# Nanobody variants against the chromosome partitioning protein ParB

The target is a bacterial protein annotated as the chromosome partitioning protein ParB, and the sequence here may cover just one domain of it.

Target sequence: MRKQYHIREVNGDTLAWDVDKLVKISEHYLPKEVMIESIDDIDKNFWFQGKDDVPSVREIAKHIEYAEKTSFKYPVILSSDGSVMDGMHRILKAMMKGKETIKVVQFLEDPEPDHKNKSLKELKY

Starting nanobody (VHH): AVQLQASGGGFVQPGGSLRLSCAASGFTVSSKLMGWFRQAPGKEREFVSYIRGRDGSTYYADSVKGRFTISRDNSKNTVYLQMNSLRAEDTATYYCAKPKPQSDLTSAESYAYWGQGTQVTVSS

Computed backbone of the complex, before any changes:
């Protein structure tokens, strides 16, 4: 088990969601197929937002390796606004395979964040 | 913020041509699926065309196929709709739009961001 968090910056606040909790909540939603090109986050700086998050060849290679190991069994989790909360590596894998669509679950109302303004070091692993 | 501005409309005689432009800001059109829709008075918005970001492939409503061409100029961050052989039934307000996560991108409900429209009037 790898503990993962979805992090969002909102109005100067850092919000964190426990991905395992997001997955459990998402199980109450019916998945739908969406066009990958309709997911805005594929065209944004998603992984390299921190000062030390450099999109080097080494870091890009790590993301490609993670994408190759993912499974399409589980849907991508989208926020109510369409942003990706979990499954960006599955999207990357789908794009690399030339897929046009991907299975998603989109929340009608986002779950409350589990933490506010905690650094990644303060979060439990 | 995402902003779309459609322009280039006007009055034209049947058989004439117009080119509409959709200037985008707040995102880059080069990688993005973009659509054109139109709305005649008293009617719902209907699909006209889209261009895919992935491979630049295009899709057209049957009513405009062969007469309209969608394209984009990445250096100007702009999508175009070249309209040839215009007919009276093409009279409408034309809108460009950017999708939200959906599967049917010929439906207006699959789009979250809309520009202000530009009026096209085809009249003898």
């Amino acid at each position: 088990m790898r503990k993962q968090y979805h992090i969002r910056e909102v109005n100067g606040d850092t919000l964190a969601w426990d991905v395992d909790k997001l997955v459990k909540i998402s199980e109450h939603y019916l998945p739908k197929e969406v066009m990958i090109e309709s997911i805005d986050d594929i065209d944004k700086n998603f992984w390299f937002q921190g000062k030390d998050d450099v999109p080097s060849v080494r870091e890009i290679a790590k993301h490609i390796e993670y994408a190759e190991k993912t499974s399409f069994k589980y849907p991508v989790i989208l926020s109510s606004d369409g942003s990706v909360m979990d499954g960006m590596h599955r999207i990357l894998k789908a794009m690399m395979k030339g897929k046009e669509t991907i299975k998603v679950v989109q929340f009608l109302e986002d779950p409350e964040p589990d933490h506010k303004n905690k650094s990644l070091k303060e979060l439990k692993y | 913020a995402v902003q779309l501005q459609a322009s280039g409309g006007g009055f034209v005689q049947p058989g004439g041509s117009l080119r509409l432009s959709c200037a985008a800001s707040g995102f880059t059109v080069s990688s993005k699926l973009m659509g054109w829709f139109r709305q005649a008075p008293g009617k719902e918005r209907e699909f006209v065309s889209y261009i895919r970001g992935r491979d630049g492939s295009t899709y057209y409503a049957d009513s405009v196929k062969g007469r309209f061409t969608i394209s984009r100029d990445n250096s100007k961050n702009t999508v175009y709709l070249q309209m040839n052989s215009l007919r009276a039934e093409d009279t409408a307000t034309y809108y460009c739009a950017k999708p939200k996560p959906q599967s049917d991108l010929t439906s207006a409900e699959s789009y979250a961001y809309w520009g202000q429209g530009t009026q096209v009037t085809v009249s003898s």

The site on the target spans helix residues Glu37, Ser38, Asp40, Asp43 and Met95, strand residues Lys32 to Met35, Leu78 and Thr101, and loop residues Gly82 and Glu100. Numbering runs sequentially along each chain and follows no antibody scheme.

All structures and all gains or losses in binding are computed predictions, unconfirmed by experiment. Each variant is compared with the baseline, meaning the best design up to that point.

## R54Y

In CDR2, the binder's Arg54 rests against target Glu37 and Gly98, hydrogen-bonds to the backbone of Lys99, and uses its own backbone to bond with Glu37. What happens when it becomes tyrosine?

Result: The modelled interaction gets weaker. The variant cannot be placed reliably on the target, so its contacts are unknown. A stiff, neutral ring may suit this acidic neighborhood less than flexible, positive arginine.

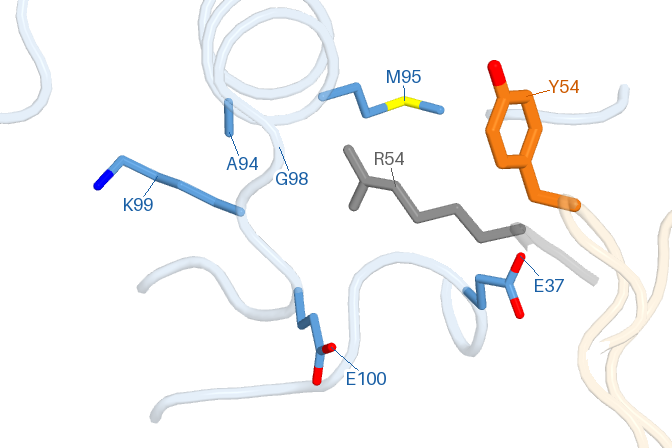
R54Y is shown with the old side chain in gray, the new one in orange, and target residues including Glu37, Gly98 and Lys99 in blue. Throughout, dashed lines are the polar contacts of just the one model drawn; the text counts only contacts that most of the models share.

## S103D

The binder's Ser103, in CDR3, only grazes target Glu33, Val34 and Met35. How does aspartate fare there?

Result: The modelled interaction is essentially unchanged, and the starting design remains the baseline. Asp103 makes as little contact as serine, so it seems to offer this strand nothing new. The binder's Arg54 loses its hydrogen bond to target Lys99.

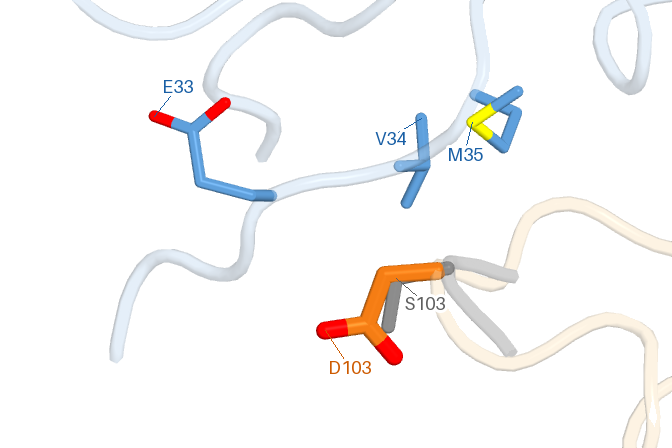
S103D is shown beside target Glu33, Val34 and Met35.

## K32E

In CDR1, the binder's Lys32 forms salt bridges with target Asp40 and Asp43 and a hydrogen bond to the backbone of Glu37. What does reversing its charge do?

Result: The mutation is computed to be strongly unfavorable, and no dependable pose emerges. Glutamate probably replaces attraction to the aspartates with repulsion.

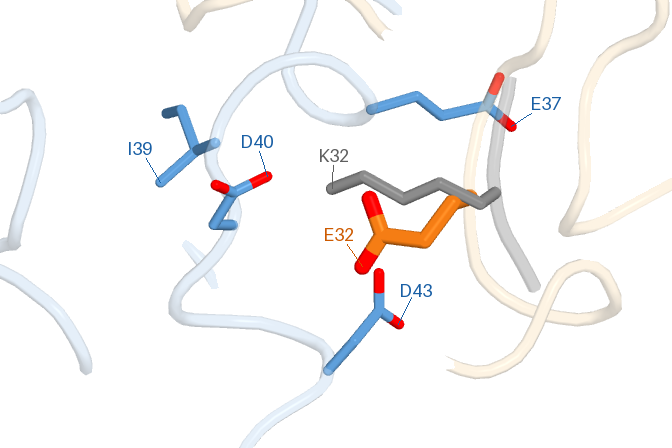
K32E is laid onto the earlier design's pose, near target Glu37, Asp40 and Asp43.

## Q102I

The backbone of the binder's Gln102, in CDR3, hydrogen-bonds to target Ser38 and to the backbone of Met35. What follows from putting isoleucine here?

Result: The modelled interaction weakens, and the binder's placement becomes uncertain. Side chains influence backbone shape, so isoleucine, which branches close to the main chain, may disturb the geometry those bonds need.

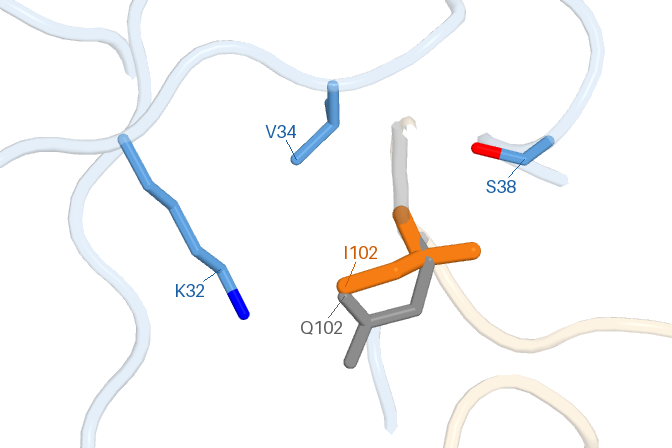
Q102I appears with target Lys32, Val34 and Ser38.

## L33I

The binder's Leu33, in CDR1, makes only marginal contact with target Glu37. Does switching to its isomer, isoleucine, matter?

Result: The modelled interaction gets stronger, and L33I enters the baseline. Ile33 settles against Glu37, perhaps because its earlier branch point puts bulk nearer the target. The binder's Ser103 also gains a hydrogen bond to the backbone of target Glu33, while its Arg54 gives up packing against Glu37 and Gly98 and the bond to Lys99.

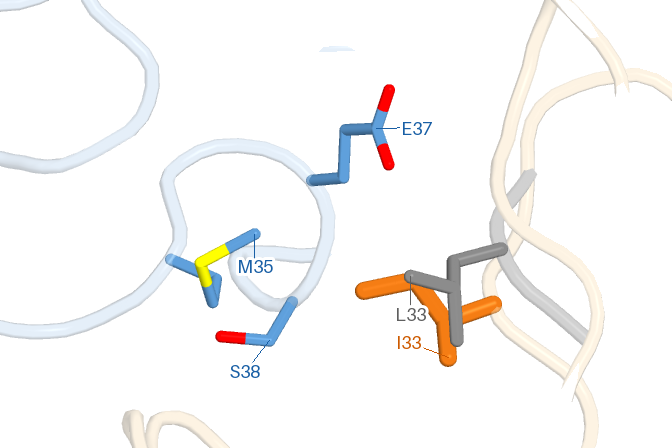
L33I is drawn with target Met35, Glu37 and Ser38.

## R52K

In CDR2, the binder's Arg52 forms salt bridges with target Glu37 and Glu100. How does lysine compare?

Result: The modelled interaction holds about level, so the baseline keeps arginine. Lys52 pairs with Glu100 alone, which suggests that positive charge here matters more than reaching Glu37 as well.

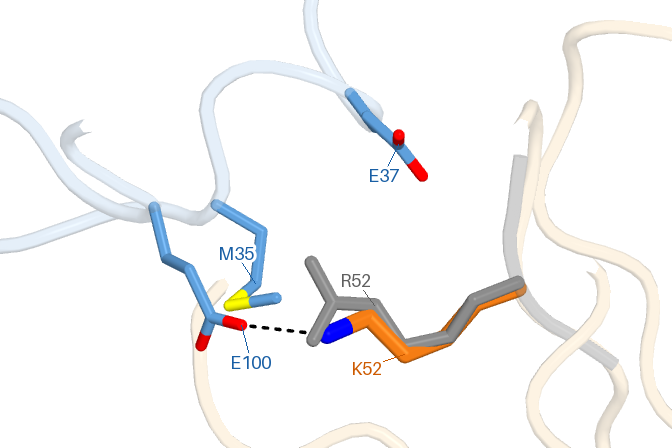
R52K is shown near target Met35, Glu37 and Glu100.

## Q102S

What if the binder's Gln102, whose backbone bonds to target Met35 and Ser38, is shortened to serine?

Result: This is computed to be favorable, and Q102S joins L33I in the baseline. Ser102 makes the same backbone bonds, so the contacts do not explain the gain. A small polar residue may accommodate the required loop shape more easily than either glutamine or isoleucine.

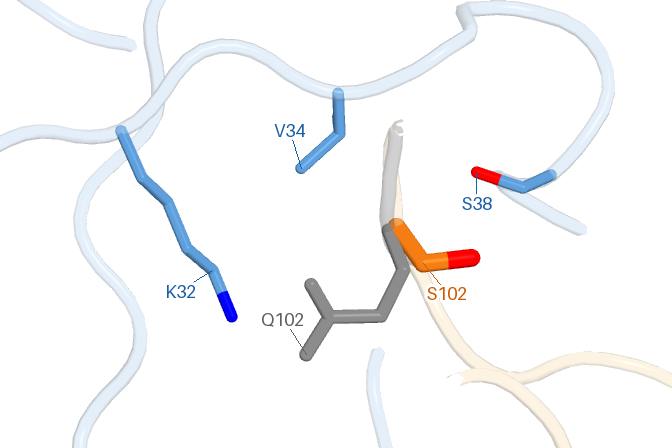
Q102S appears beside target Lys32, Val34 and Ser38.

## P101V

The binder's Pro101, in CDR3, nestles against target Val34, Leu78 and Gly82. What is the effect of valine, another compact nonpolar residue?

Result: The modelled interaction gets weaker. Val101 touches the same residues, and the binder's Asp55 no longer sits close to the similarly charged target Glu37, so the contacts offer no clear cause. Proline's ring may help by holding CDR3 in shape.

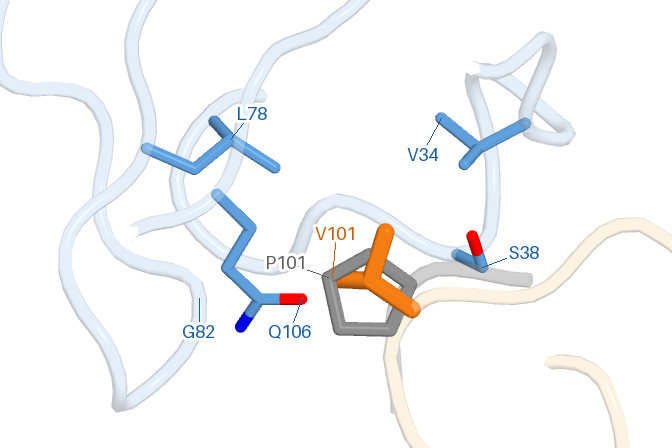
P101V is shown among target residues including Val34, Leu78 and Gly82.

## I33T

In the current baseline, the binder's Ile33 lies against target Glu37 and Ser38. How does threonine perform in its place?

Result: The modelled interaction becomes much weaker. Thr33 scarcely reaches Glu37 and no longer packs against Ser38. Threonine branches like isoleucine but is smaller and more polar, so branching alone appears insufficient without nonpolar bulk.

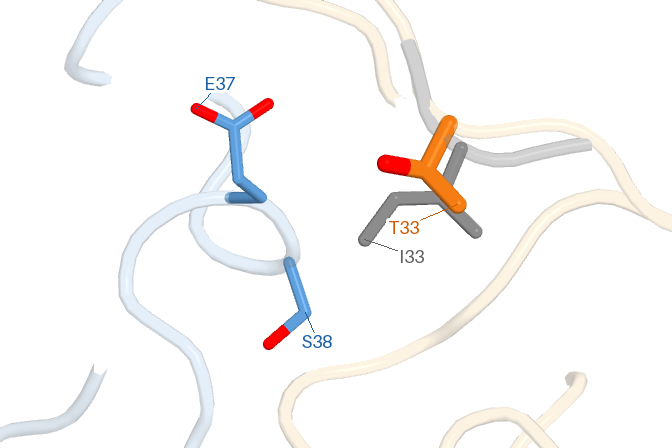
I33T is drawn next to target Glu37 and Ser38.

## K100Y

The binder's Lys100, in CDR3, just brushes target Ser38. What does tyrosine do here?

Result: The mutation is computed to be unfavorable. Tyr100 has the same faint contact, leaving the loss without a direct explanation. Lysine may contribute longer-range attraction to the acidic site, or support the loop's conformation.

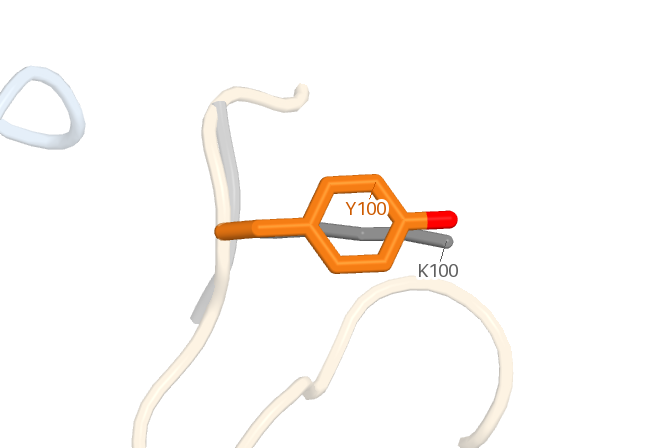
K100Y is shown with no target residue near enough to draw.

## K98Y

In CDR3, the binder's Lys98 forms a salt bridge with target Asp40. What comes of exchanging it for tyrosine?

Result: The modelled interaction weakens. Tyr98 hydrogen-bonds to Asp40 and leans against it, and the binder's Asp55 is no longer close to target Glu37. These changes apparently fail to repay the loss of the charge pair.

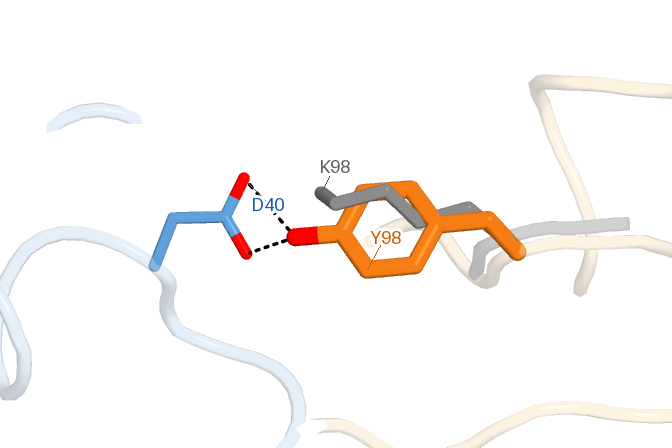
K98Y appears with target Asp40.

## R52E

The binder's Arg52 pairs with target Glu37 and Glu100. How does the design respond to glutamate at this position?

Result: The reversal is computed to be unfavorable. The salt bridges vanish, and Glu52 puts a negative charge near Glu37. Elsewhere, binder Lys32 gains packing against target Asp43, and binder Asp55 is clear of Glu37. Since lysine is tolerated at position 52, charge is the likely cause.

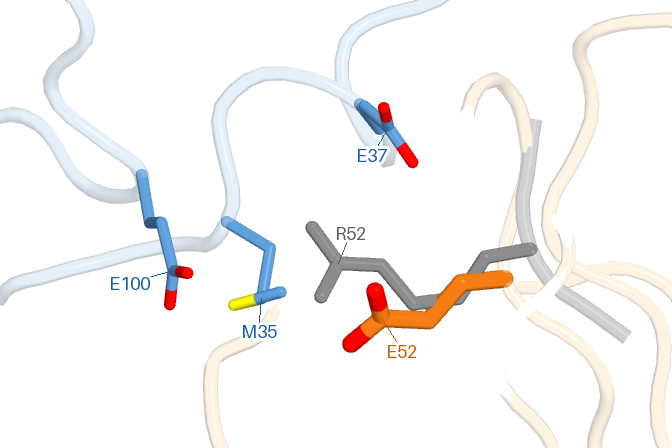
R52E is drawn with target Met35, Glu37 and Glu100.

## K98S

What happens if the binder's Lys98, the salt-bridge partner of target Asp40, becomes a small serine?

Result: The modelled interaction gets weaker. Ser98 makes no lasting contact with the target, and the binder's Lys32 also loses its salt bridge to target Asp43. Together with K98Y, this points to a need for a long, positive side chain.

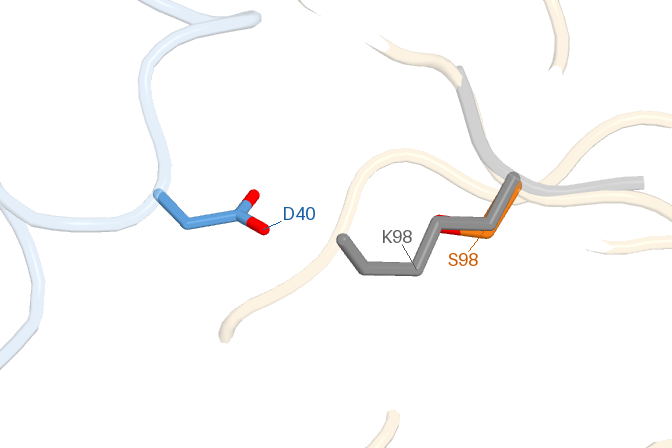
K98S is shown with target Asp40.

## G53R

In the baseline, the binder's Gly53, in CDR2, has only slight contact with target Glu37. What does introducing arginine do?

Result: The mutation is computed to be unfavorable. Arg53 bonds to Glu37 through its backbone, lies against Glu37 and Asp43, and forms a salt bridge with Asp43. Binder Asp55 is no longer near Glu37, but binder Ser31 loses its hydrogen bond to Asp43. Fitting in a large side chain may cost more than the new contacts return.

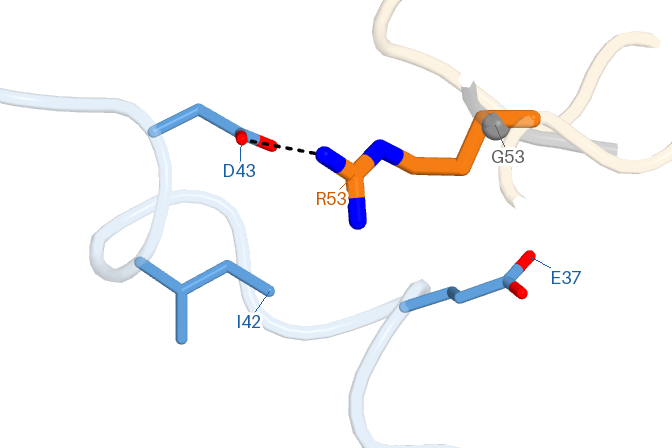
G53R appears among target Glu37, Ile42 and Asp43.

## G53Y

And if the binder's Gly53, with its light touch on target Glu37, becomes tyrosine?

Result: The modelled interaction again weakens. Tyr53 hardly engages Glu37, and as with arginine, binder Asp55 ends up away from Glu37 while binder Ser31 loses its bond to target Asp43. The shared pattern suggests that glycine's small size or backbone freedom preserves the surrounding arrangement.

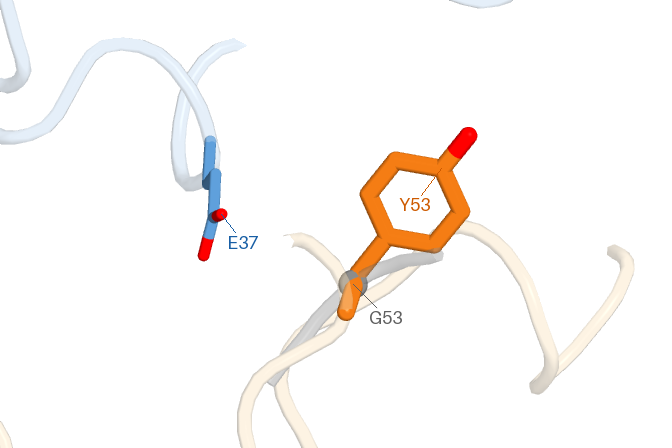
G53Y is drawn beside target Glu37.

## I33D

The binder's Ile33 sits against target Glu37 and Ser38. What is the outcome with aspartate?

Result: The modelled interaction gets far weaker, with no trustworthy pose to inspect. Aspartate probably sacrifices nonpolar packing, as threonine does, and would also bring negative charge toward Glu37.

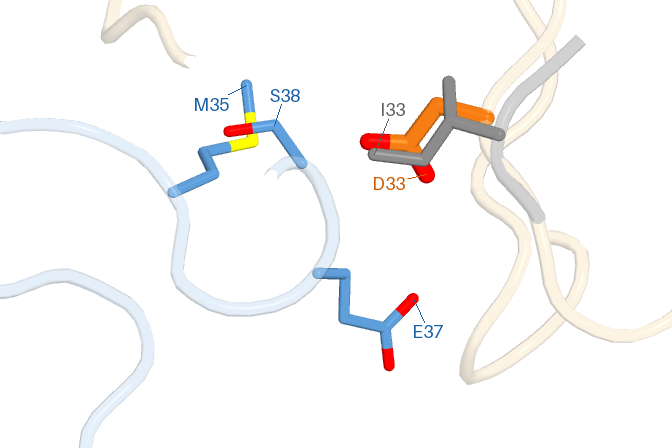
I33D is shown near target Met35, Glu37 and Ser38.

## S103L

The binder's Ser103 only skims target Glu33, Val34 and Met35 in the baseline. How does leucine fare there?

Result: The mutation is computed to be favorable and is carried forward. Leu103 packs along Glu33, Val34 and Met35, and binder Asp55 is no longer close to target Glu37. A larger nonpolar side chain likely covers strand surface that serine and aspartate leave exposed.

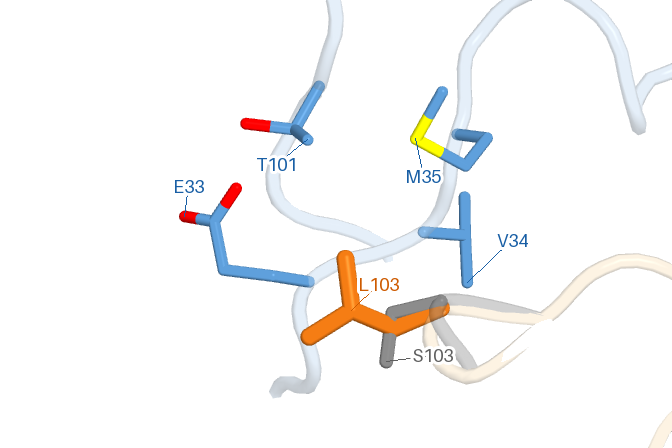
S103L appears with target Glu33, Val34, Met35 and Thr101.

## L33I/Q102S/S103L

The best design of the series combines L33I/Q102S/S103L. Its modelled interaction is much stronger than that of the starting nanobody, and its interface is predicted with confidence.

Final sequence: AVQLQASGGGFVQPGGSLRLSCAASGFTVSSKIMGWFRQAPGKEREFVSYIRGRDGSTYYADSVKGRFTISRDNSKNTVYLQMNSLRAEDTATYYCAKPKPSLDLTSAESYAYWGQGTQVTVSS

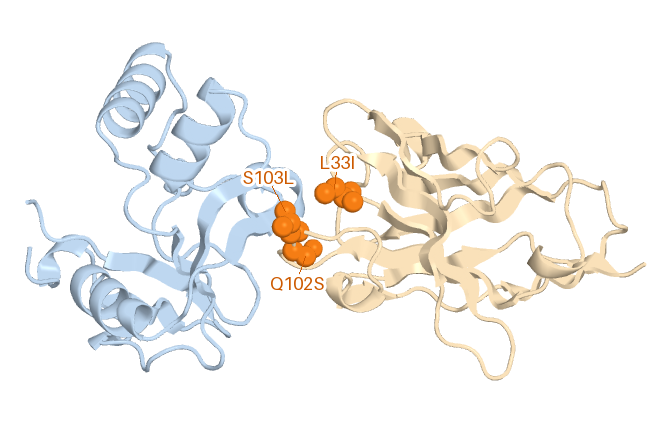
The whole final complex is shown with the target in pale blue, the binder in pale orange and the L33I/Q102S/S103L side chains as orange spheres.

## What does this target want from a binder?

The predictions favor positive side chains aimed at the target's acidic residues: binder Lys32 at Asp40 and Asp43, Lys98 at Asp40, and Arg52 at Glu37 and Glu100. Lysine serves about equally well at position 52. The binder's Arg54 and Lys100 are each preferred over tyrosine.

They also favor well-fitted nonpolar residues, with binder Ile33 against target Glu37, Pro101 against Leu78 and Gly82, and Leu103 along the strand from Glu33 to Met35. Serine is the best of the residues tried at binder position 102, where the backbone makes the hydrogen bonds. The binder's Ser31 bonds to target Asp43 and its Leu105 rests on Met35, though neither is varied here.

The largest predicted penalties come from negative charge at binder position 32 and small polar or acidic residues at 33. The predictions also advise against glutamate at 52, bulky replacements for Gly53, loss of charge at 98, valine at 101 and isoleucine at 102. Added contacts do not guarantee a predicted gain, particularly when they displace an existing salt bridge or hydrogen bond.